# Nanobody mutants against a GST N-terminal domain-containing protein

Target, a GST N-terminal domain-containing protein (possibly one domain of it): MSDTTSRPIVYFKNNCPFCLKVKLFLLEAGMMDDVEIREFEPGSKQEKEIRAELDTRLEKVSFPSAQLEPGRYIAESDDIIAFLAARSGREPASMPVLNNYVEGALKPMLKLWKENLELKAAAA

Starting nanobody, numbered sequentially along the chain: QVQLQESGGGLVQAGGSLRLSCAVSGITVGGSIIYWYRQAPGKQRELVAIIAKEGDPNYADSAKGRFTISRDNTKNTVYLQMDNLKPEDTAVYYCNANEGSDYYWGQGTQVTVSS

Folding the sequences together gives this model.
Amino acid sequence: MSDTTSRPIVYFKNNCPFCLKVKLFLLEAGMMDDVEIREFEPGSKQEKEIRAELDTRLEKVSFPSAQLEPGRYIAESDDIIAFLAARSGREPASMPVLNNYVEGALKPMLKLWKENLELKAAAA
Amino acid sequence: QVQLQESGGGLVQAGGSLRLSCAVSGITVGGSIIYWYRQAPGKQRELVAIIAKEGDPNYADSAKGRFTISRDNTKNTVYLQMDNLKPEDTAVYYCNANEGSDYYWGQGTQVTVSS
């Protein structure tokens, strides 16, 4: 009988800004080897397989997602980062590369996207 | 404006208990991830406990079995119950909230455990 402790599994969609957020946390925290990464190209066979797995465990499938322990699944990038922070003792609020991405790229991109949608709705 | 205010610190004998509170305004604790950290003199700040928006609390090894984090959404407050306190628990305790990928800090509350 195996007594092996399994690593958390993190599910990434390639080219996803919130997935990149979790990857940057992992890199800056030195945790890339502490998790199992399952990443897929959008539209691939792997995407269908991963979505089928997650659909049985999550109310709504989204990326990034994680299996923290066998049978325990979560989604949402900040919730995943909080769990990983608890395992590593790292302080996400103070990580300069991660926070520079969030403040300098991710949030501005989301703001511009929201404004674009509002402008299109007003033009309709 | 977002504000976090810790309270409940003080001087306690070893083996005793304290309950820290983090009163939050400007955001909801139910929509936030709340971290408790502590910093002893001359040491780096270290994680103690986390309570996520959904899901179970998580604890640092030094806190497991002795500390309990909880949330009261009606009072918009997060608590850290600390039991069986030891001199090495002496530190300033800070709450930290993540809401919408913005981080907010309290100013801290001093906990001193005498032997």

All structures and binding effects here were computed, and only experiments could confirm them.

## 1. Asn98Lys + Tyr103Glu

In the nanobody's CDR3, Asn98 grazed target Asp78, while Tyr103 rested against target Pro92 and Ala93. The modelled interface deteriorated sharply, and the mutant could not be placed reliably. Glutamate is a poor substitute for a ring on a nonpolar patch, but either mutation could have been responsible.

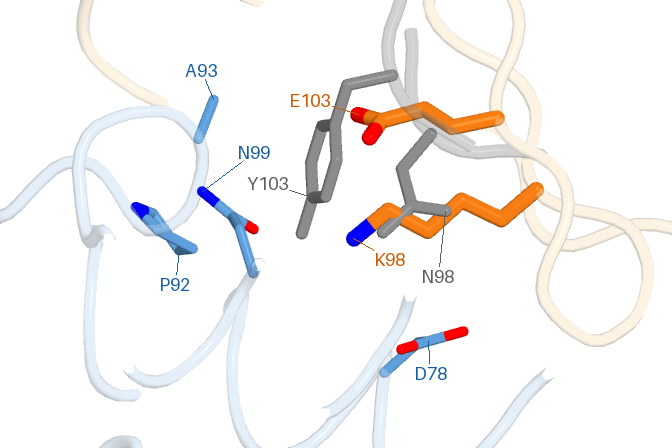
Asn98Lys + Tyr103Glu near target Asp78, Pro92 and Ala93, with old side chains in gray, new ones in orange and target residues in blue. Here and below, any dashes link polar atoms that lie close in one sampled model; a bond that most other predictions lack is treated as absent in the text.

## 2. Ala52Leu

Ala52, in CDR2, only just reached target Asp79. Leucine was expected to enhance affinity, and this mutant became the parent.

The longer side chain lay against Asp79, probably filling space that a methyl group had left empty. Elsewhere, binder Asn98 settled against target Asp78, while binder Asn58 lost touch with target Ala86.

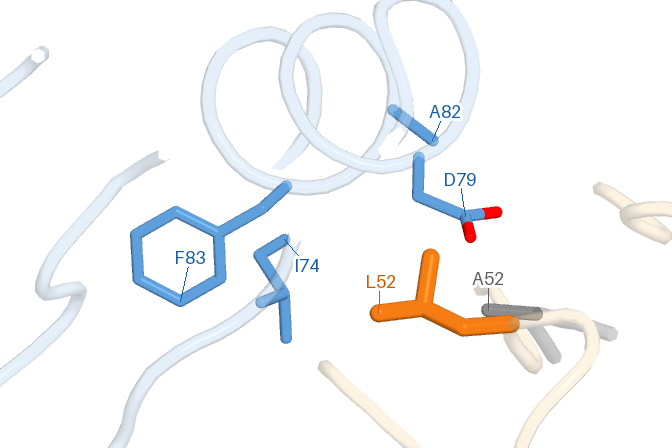
Ala52Leu with target Ile74, Asp79, Ala82 and Phe83.

## 3. Tyr35Glu + Tyr103Glu

Tyr35, in CDR1, contacted target Ala82 and Pro92, and Tyr103 covered target Pro92 and Ala93. The double mutant was far inferior by the score and had no dependable binding mode.

Two rings had given way to carboxylates on a largely nonpolar surface close to target Glu91. Lost packing and charge repulsion were both plausible, though the shares of the two mutations could not be separated.

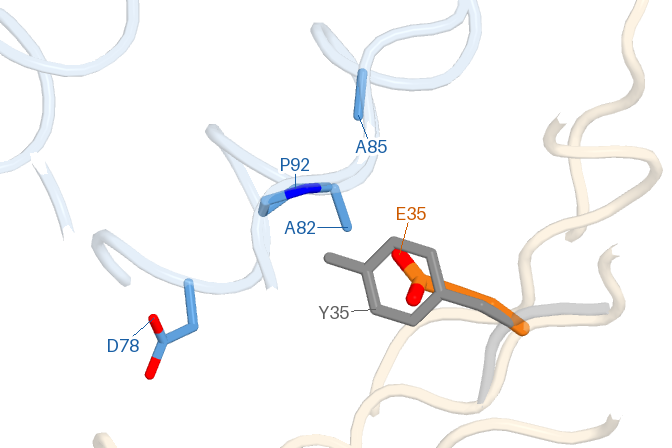
Tyr35Glu laid onto the parent's pose, with target Asp78, Ala82, Ala85 and Pro92.

## 4. Ile33Lys + Lys53His

Ile33, in CDR1, sat against target Asp78, Asp79 and Ala82, while Lys53, in CDR2, brushed target Glu76 and Asp79. Together the mutations were predicted to reduce affinity greatly.

No convincing complex emerged. Lysine might seem suited to the aspartates, but it replaced a compact hydrophobic side chain, and histidine removed most of the positive charge at position 53. Either change may have mattered.

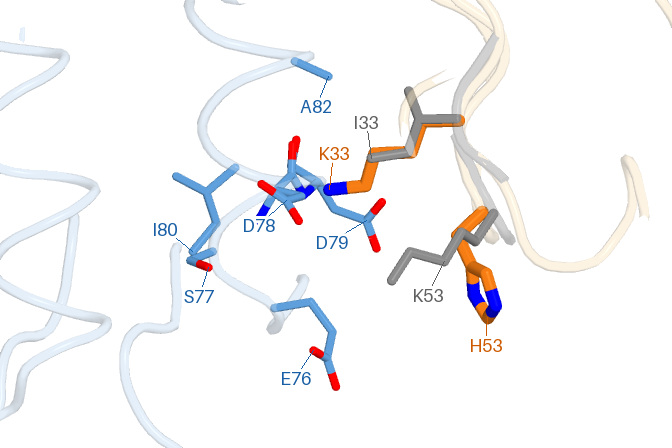
Ile33Lys + Lys53His laid onto the parent's pose, with target Glu76, Asp78, Asp79 and Ala82.

## 5. Asp56Ile + Ser101Asn

Asp56, in CDR2, leaned on target Arg72. Ser101, in CDR3, hydrogen-bonded to target Lys21 and Asp78, and through a backbone bond to target Lys107. The modelled interaction got stronger, and both mutations passed into the new parent.

Ile56 found a hydrophobic partner in target Ile74, while Asn101 hydrogen-bonded to target Asn99 and Glu103 and touched target Val102. Binder Leu52 now reached target Phe83, and binder Lys53 formed salt bridges with target Glu76 and Asp78, although binder Ile33 and Tyr35 lost contacts. Better CDR2 packing and the amide's longer reach could both have helped, so neither mutation could be credited alone.

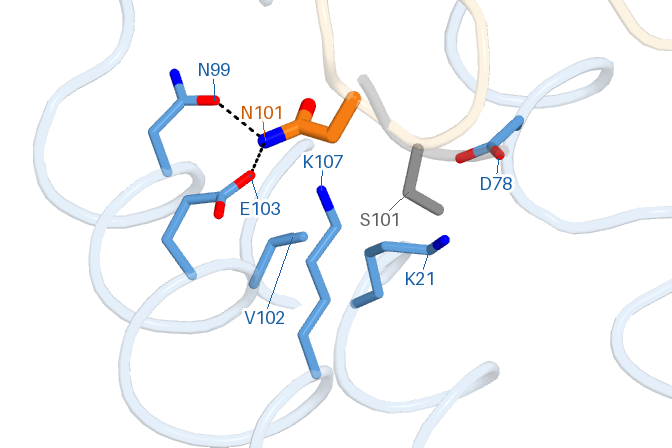
Ser101Asn with target Lys21, Asp78, Asn99, Val102, Glu103 and Lys107.

## 6. Tyr103Phe

In this parent, binder Tyr103 touched target Ala93. Removing its hydroxyl made the modelled interface deteriorate severely.

Phe103 still lay against Ala93 and also met target Pro92, so local packing did not explain the result. Farther away, binder Leu52 left target Phe83 and binder Lys53 lost both salt bridges. A shift of the whole nanobody may have cost more than was gained by new contacts from its Tyr37 and Ile50.

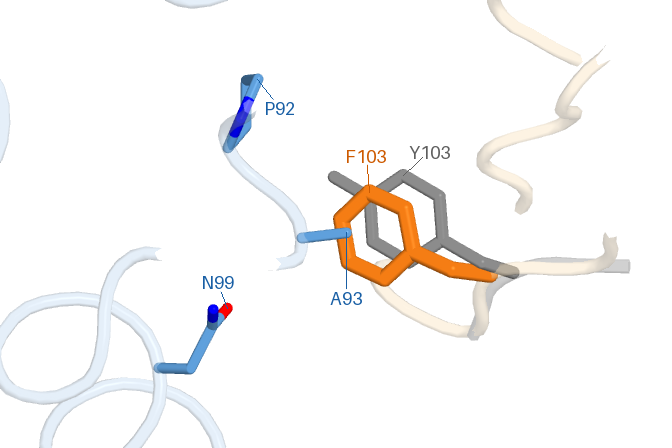
Tyr103Phe with target Pro92, Ala93 and Asn99.

## 7. Asn58Ala

Asn58, in CDR2, rested on target Phe83. Alanine was expected to reduce affinity substantially.

Ala58 kept that contact, but its neighbours came loose: Leu52 lost target Phe83, Ile56 lost target Ile74, and Glu54 lost a backbone hydrogen bond to target Asp79. The asparagine may have helped hold CDR2 in position.

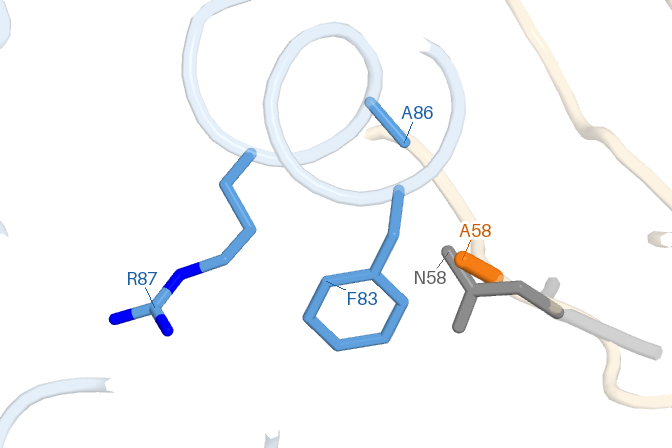
Asn58Ala with target Phe83, Ala86 and Arg87.

## 8. Gly100Val

Gly100, in CDR3, made a backbone hydrogen bond to target Lys107. With valine there, the modelled interaction became much weaker.

The bond survived, but binder Leu52 lost target Phe83 and binder Lys53 lost its salt bridge to target Glu76. Glycine allows backbone shapes that other residues resist, so a side chain here may have strained the loop and shifted the nanobody.

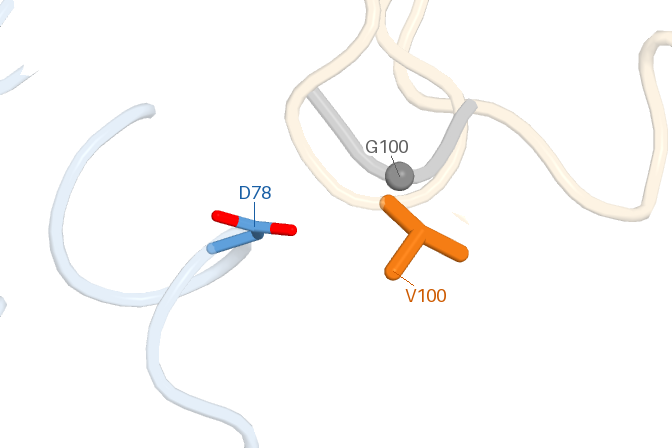
Gly100Val near target Asp78.

## 9. Asn101Trp + Tyr103Lys

Binder Asn101 hydrogen-bonded to target Asn99 and Glu103 and touched target Val102, while binder Tyr103 met target Ala93. This mutant fell far below the parent by the score, and its position on the target was uncertain.

Tryptophan put a bulky ring where a small amide had fitted, and lysine removed an aromatic contact. Both were plausible causes.

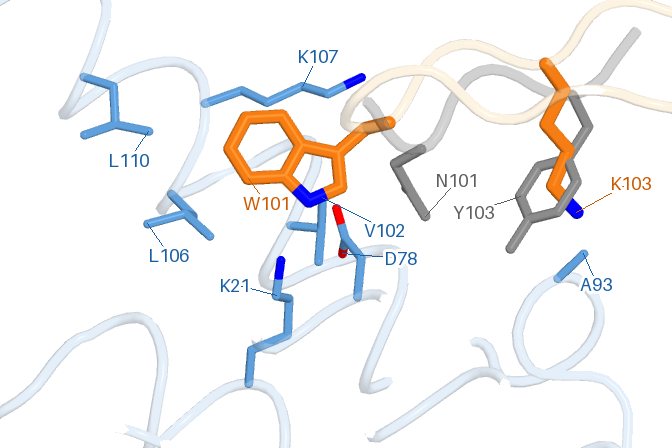
Asn101Trp + Tyr103Lys with target Lys21, Ala93, Val102, Leu106 and Lys107.

## 10. Leu52Trp

Binder Leu52 lay against target Asp79 and Phe83. A large drop in affinity was predicted for tryptophan, which gave no reliable docking arrangement.

Since leucine had improved on alanine, the space here seemed to have a size limit: enough for a medium aliphatic side chain, but probably too little for a rigid indole.

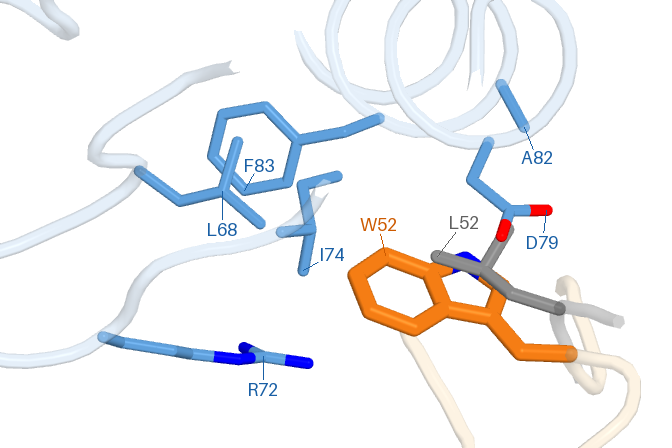
Leu52Trp with target Arg72, Ile74, Asp79, Ala82 and Phe83.

## 11. Ile33Tyr

Binder Ile33 contacted target Asp78 and Ala82. On changing it to tyrosine, the modelled interface deteriorated badly, and no trustworthy complex was found.

The ring probably could not fit so close to the target helix. Together with the earlier mutant containing Ile33Lys, this suggested a preference for a compact nonpolar residue, although only tyrosine was tested alone.

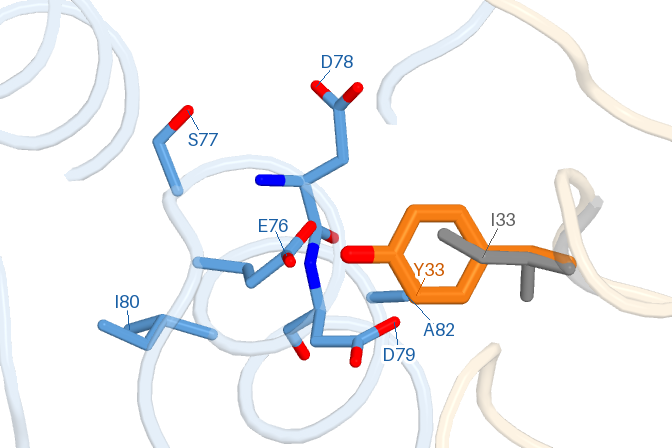
Ile33Tyr laid onto the parent's pose, with target Asp78, Asp79 and Ala82.

## 12. Glu54Lys

Glu54, in CDR2, made a backbone hydrogen bond to target Asp79, with the two negative charges close together. The charge reversal was expected to reduce affinity.

Lys54 found no lasting partner, and neighbouring Lys53 lost its salt bridges to target Glu76 and Asp78 and its backbone bond to Asp79. Binder Ile33 and Tyr35 regained contacts, apparently too few to compensate. Relieving the repulsion seemed to come at the price of a rearranged loop.

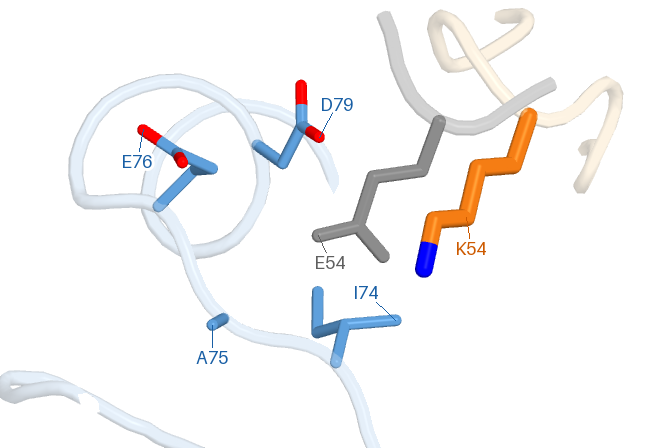
Glu54Lys with target Ile74, Glu76 and Asp79.

## 13. Asn101Ile

Binder Asn101 offered hydrogen bonds to target Asn99 and Glu103 and lay beside target Val102. Isoleucine left the modelled interaction far weaker, with no well-defined placement.

Although similar in size, it cannot make side-chain hydrogen bonds. Serine and asparagine had both found polar partners here, whereas the isoleucine and tryptophan mutants had no clear binding mode, which pointed to a need for a small polar residue.

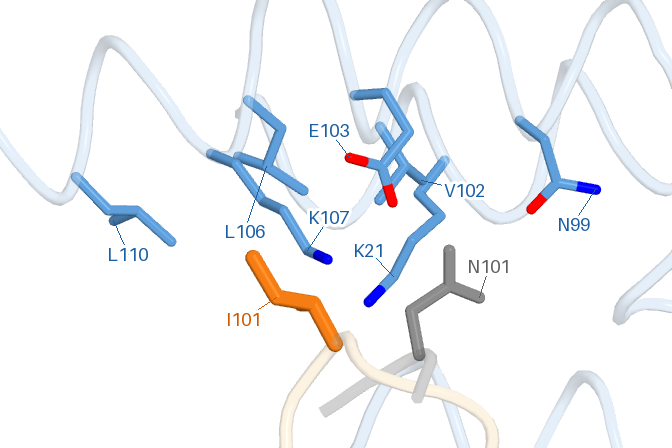
Asn101Ile with target Lys21, Asn99, Val102, Glu103 and Lys107.

## 14. Lys53Arg

Binder Lys53 formed salt bridges with target Glu76 and Asp78, and met target Asp79 through packing and a backbone hydrogen bond. The arginine mutant was superior by the score and took over as parent.

Arg53 lay against Glu76, kept the backbone bond and made its salt bridge with Asp79 instead. Binder Ile33 regained Asp79, and binder Tyr35 returned to target Ala82 and Pro92. Binder Glu54 lost both its backbone bond and its unfavourable closeness to Asp79, while binder Ile56 left target Ile74. The broad guanidinium group may have engaged the acidic patch in a way that let CDR1 sit more snugly.

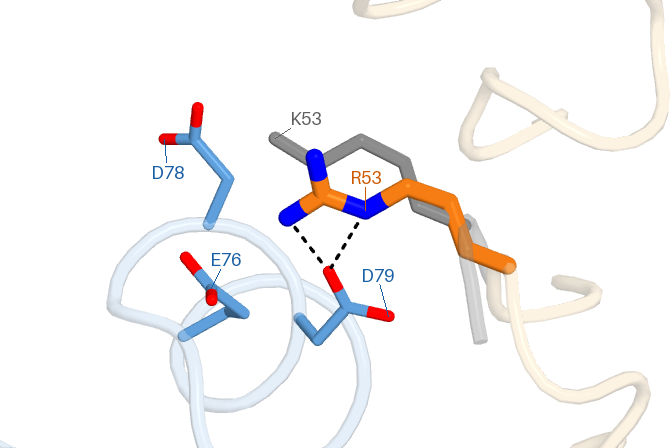
Lys53Arg with target Glu76, Asp78 and Asp79.

## 15. Gly100Phe

In the Arg53 parent, binder Gly100 had no persistent contact with the target. Phenylalanine was predicted to reduce affinity.

Phe100 did reach target Lys107 and Leu110, with a backbone hydrogen bond to Lys107, and binder Ile50 and Asn101 gained contacts. However, binder Leu52 lost target Phe83, binder Asn98 lost target Asp78, and Asn101 lost its bond to target Lys21. As with valine, replacing glycine seemed to disturb the wider interface, with the ring's own packing perhaps softening the loss.

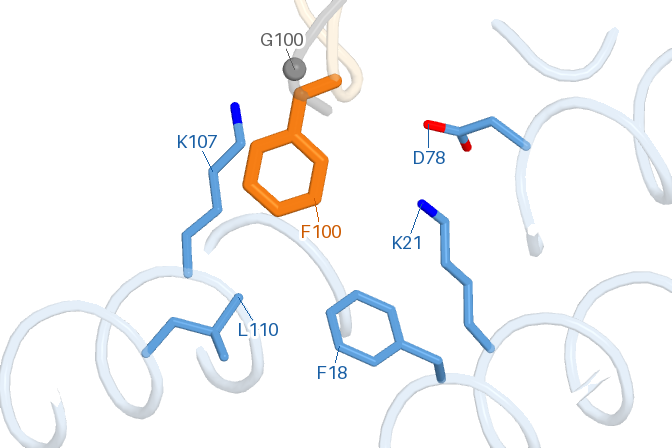
Gly100Phe with target Phe18, Lys21, Asp78, Lys107 and Leu110.

## 16. Tyr35Gly

Binder Tyr35 spanned target Ala82 and Pro92. The modelled interface deteriorated greatly without its side chain.

Gly35 made no steady contact. Binder Leu47 also lost target Ala85, binder Asn98 lost target Asp78, and binder Asn101 lost its backbone bond to target Lys107 while gaining contact with target Val102. Removing the ring probably left a gap in the interface, consistent with the earlier mutant containing Tyr35Glu.

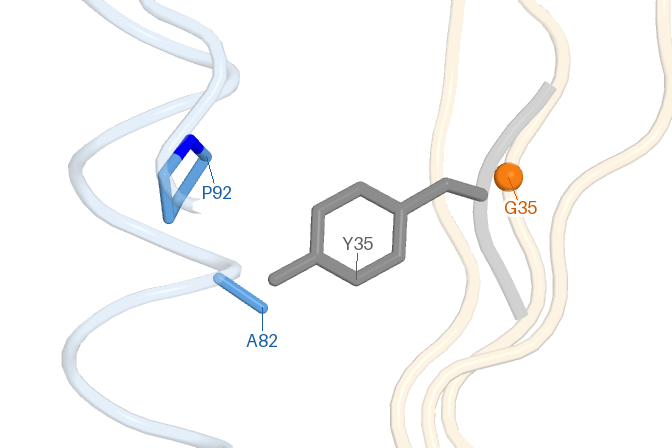
Tyr35Gly with target Ala82 and Pro92.

## The best design and what the target favours

The best design was mutant 14, carrying Ala52Leu + Lys53Arg + Asp56Ile + Ser101Asn. It was far superior to the starting nanobody by the score, and its interface was predicted with confidence.

Final sequence: QVQLQESGGGLVQAGGSLRLSCAVSGITVGGSIIYWYRQAPGKQRELVAIILREGIPNYADSAKGRFTISRDNTKNTVYLQMDNLKPEDTAVYYCNANEGNDYYWGQGTQVTVSS

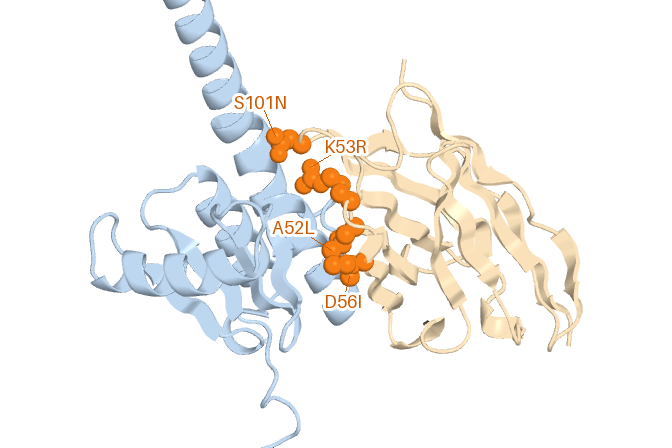
The whole final complex, with the target in pale blue, the nanobody in pale orange and side chains that differ from the start as orange spheres.

The predictions favoured closely fitted hydrophobic side chains along the target helix from Asp78 to Ala86: compact Ile33 against Asp78, Asp79 and Ala82, and medium-sized Leu52 against Asp79 and Phe83. That Phe83 contact disappeared in several inferior mutants. Binder Asn58 was preferred to alanine, and in the final model it hydrogen-bonded to the backbone of Phe83. The acidic patch at target Glu76 and Asp79 favoured a positive residue at binder position 53, with arginine ahead of lysine.

Around target Pro92, the models favoured tyrosine at binder positions 35 and 103. At position 101 they favoured a small polar residue, with the final Asn101 bonding to target Lys21 and Lys107. Binder Ile56, which ended up against target Arg72, was never tested alone. The contacts of framework Tyr37, Arg45 and Trp105 with target Glu91, and the salt bridge from binder Asp102 to target Lys107, were also left untested.

The predictions argued against large aromatics at binder positions 33 and 52, hydrophobic residues at 101, lysine at 54, and replacing Gly100, Asn58 or either interface tyrosine at 35 and 103. They favoured mutations that filled a gap or paired a charge while keeping CDR2 seated on the helix.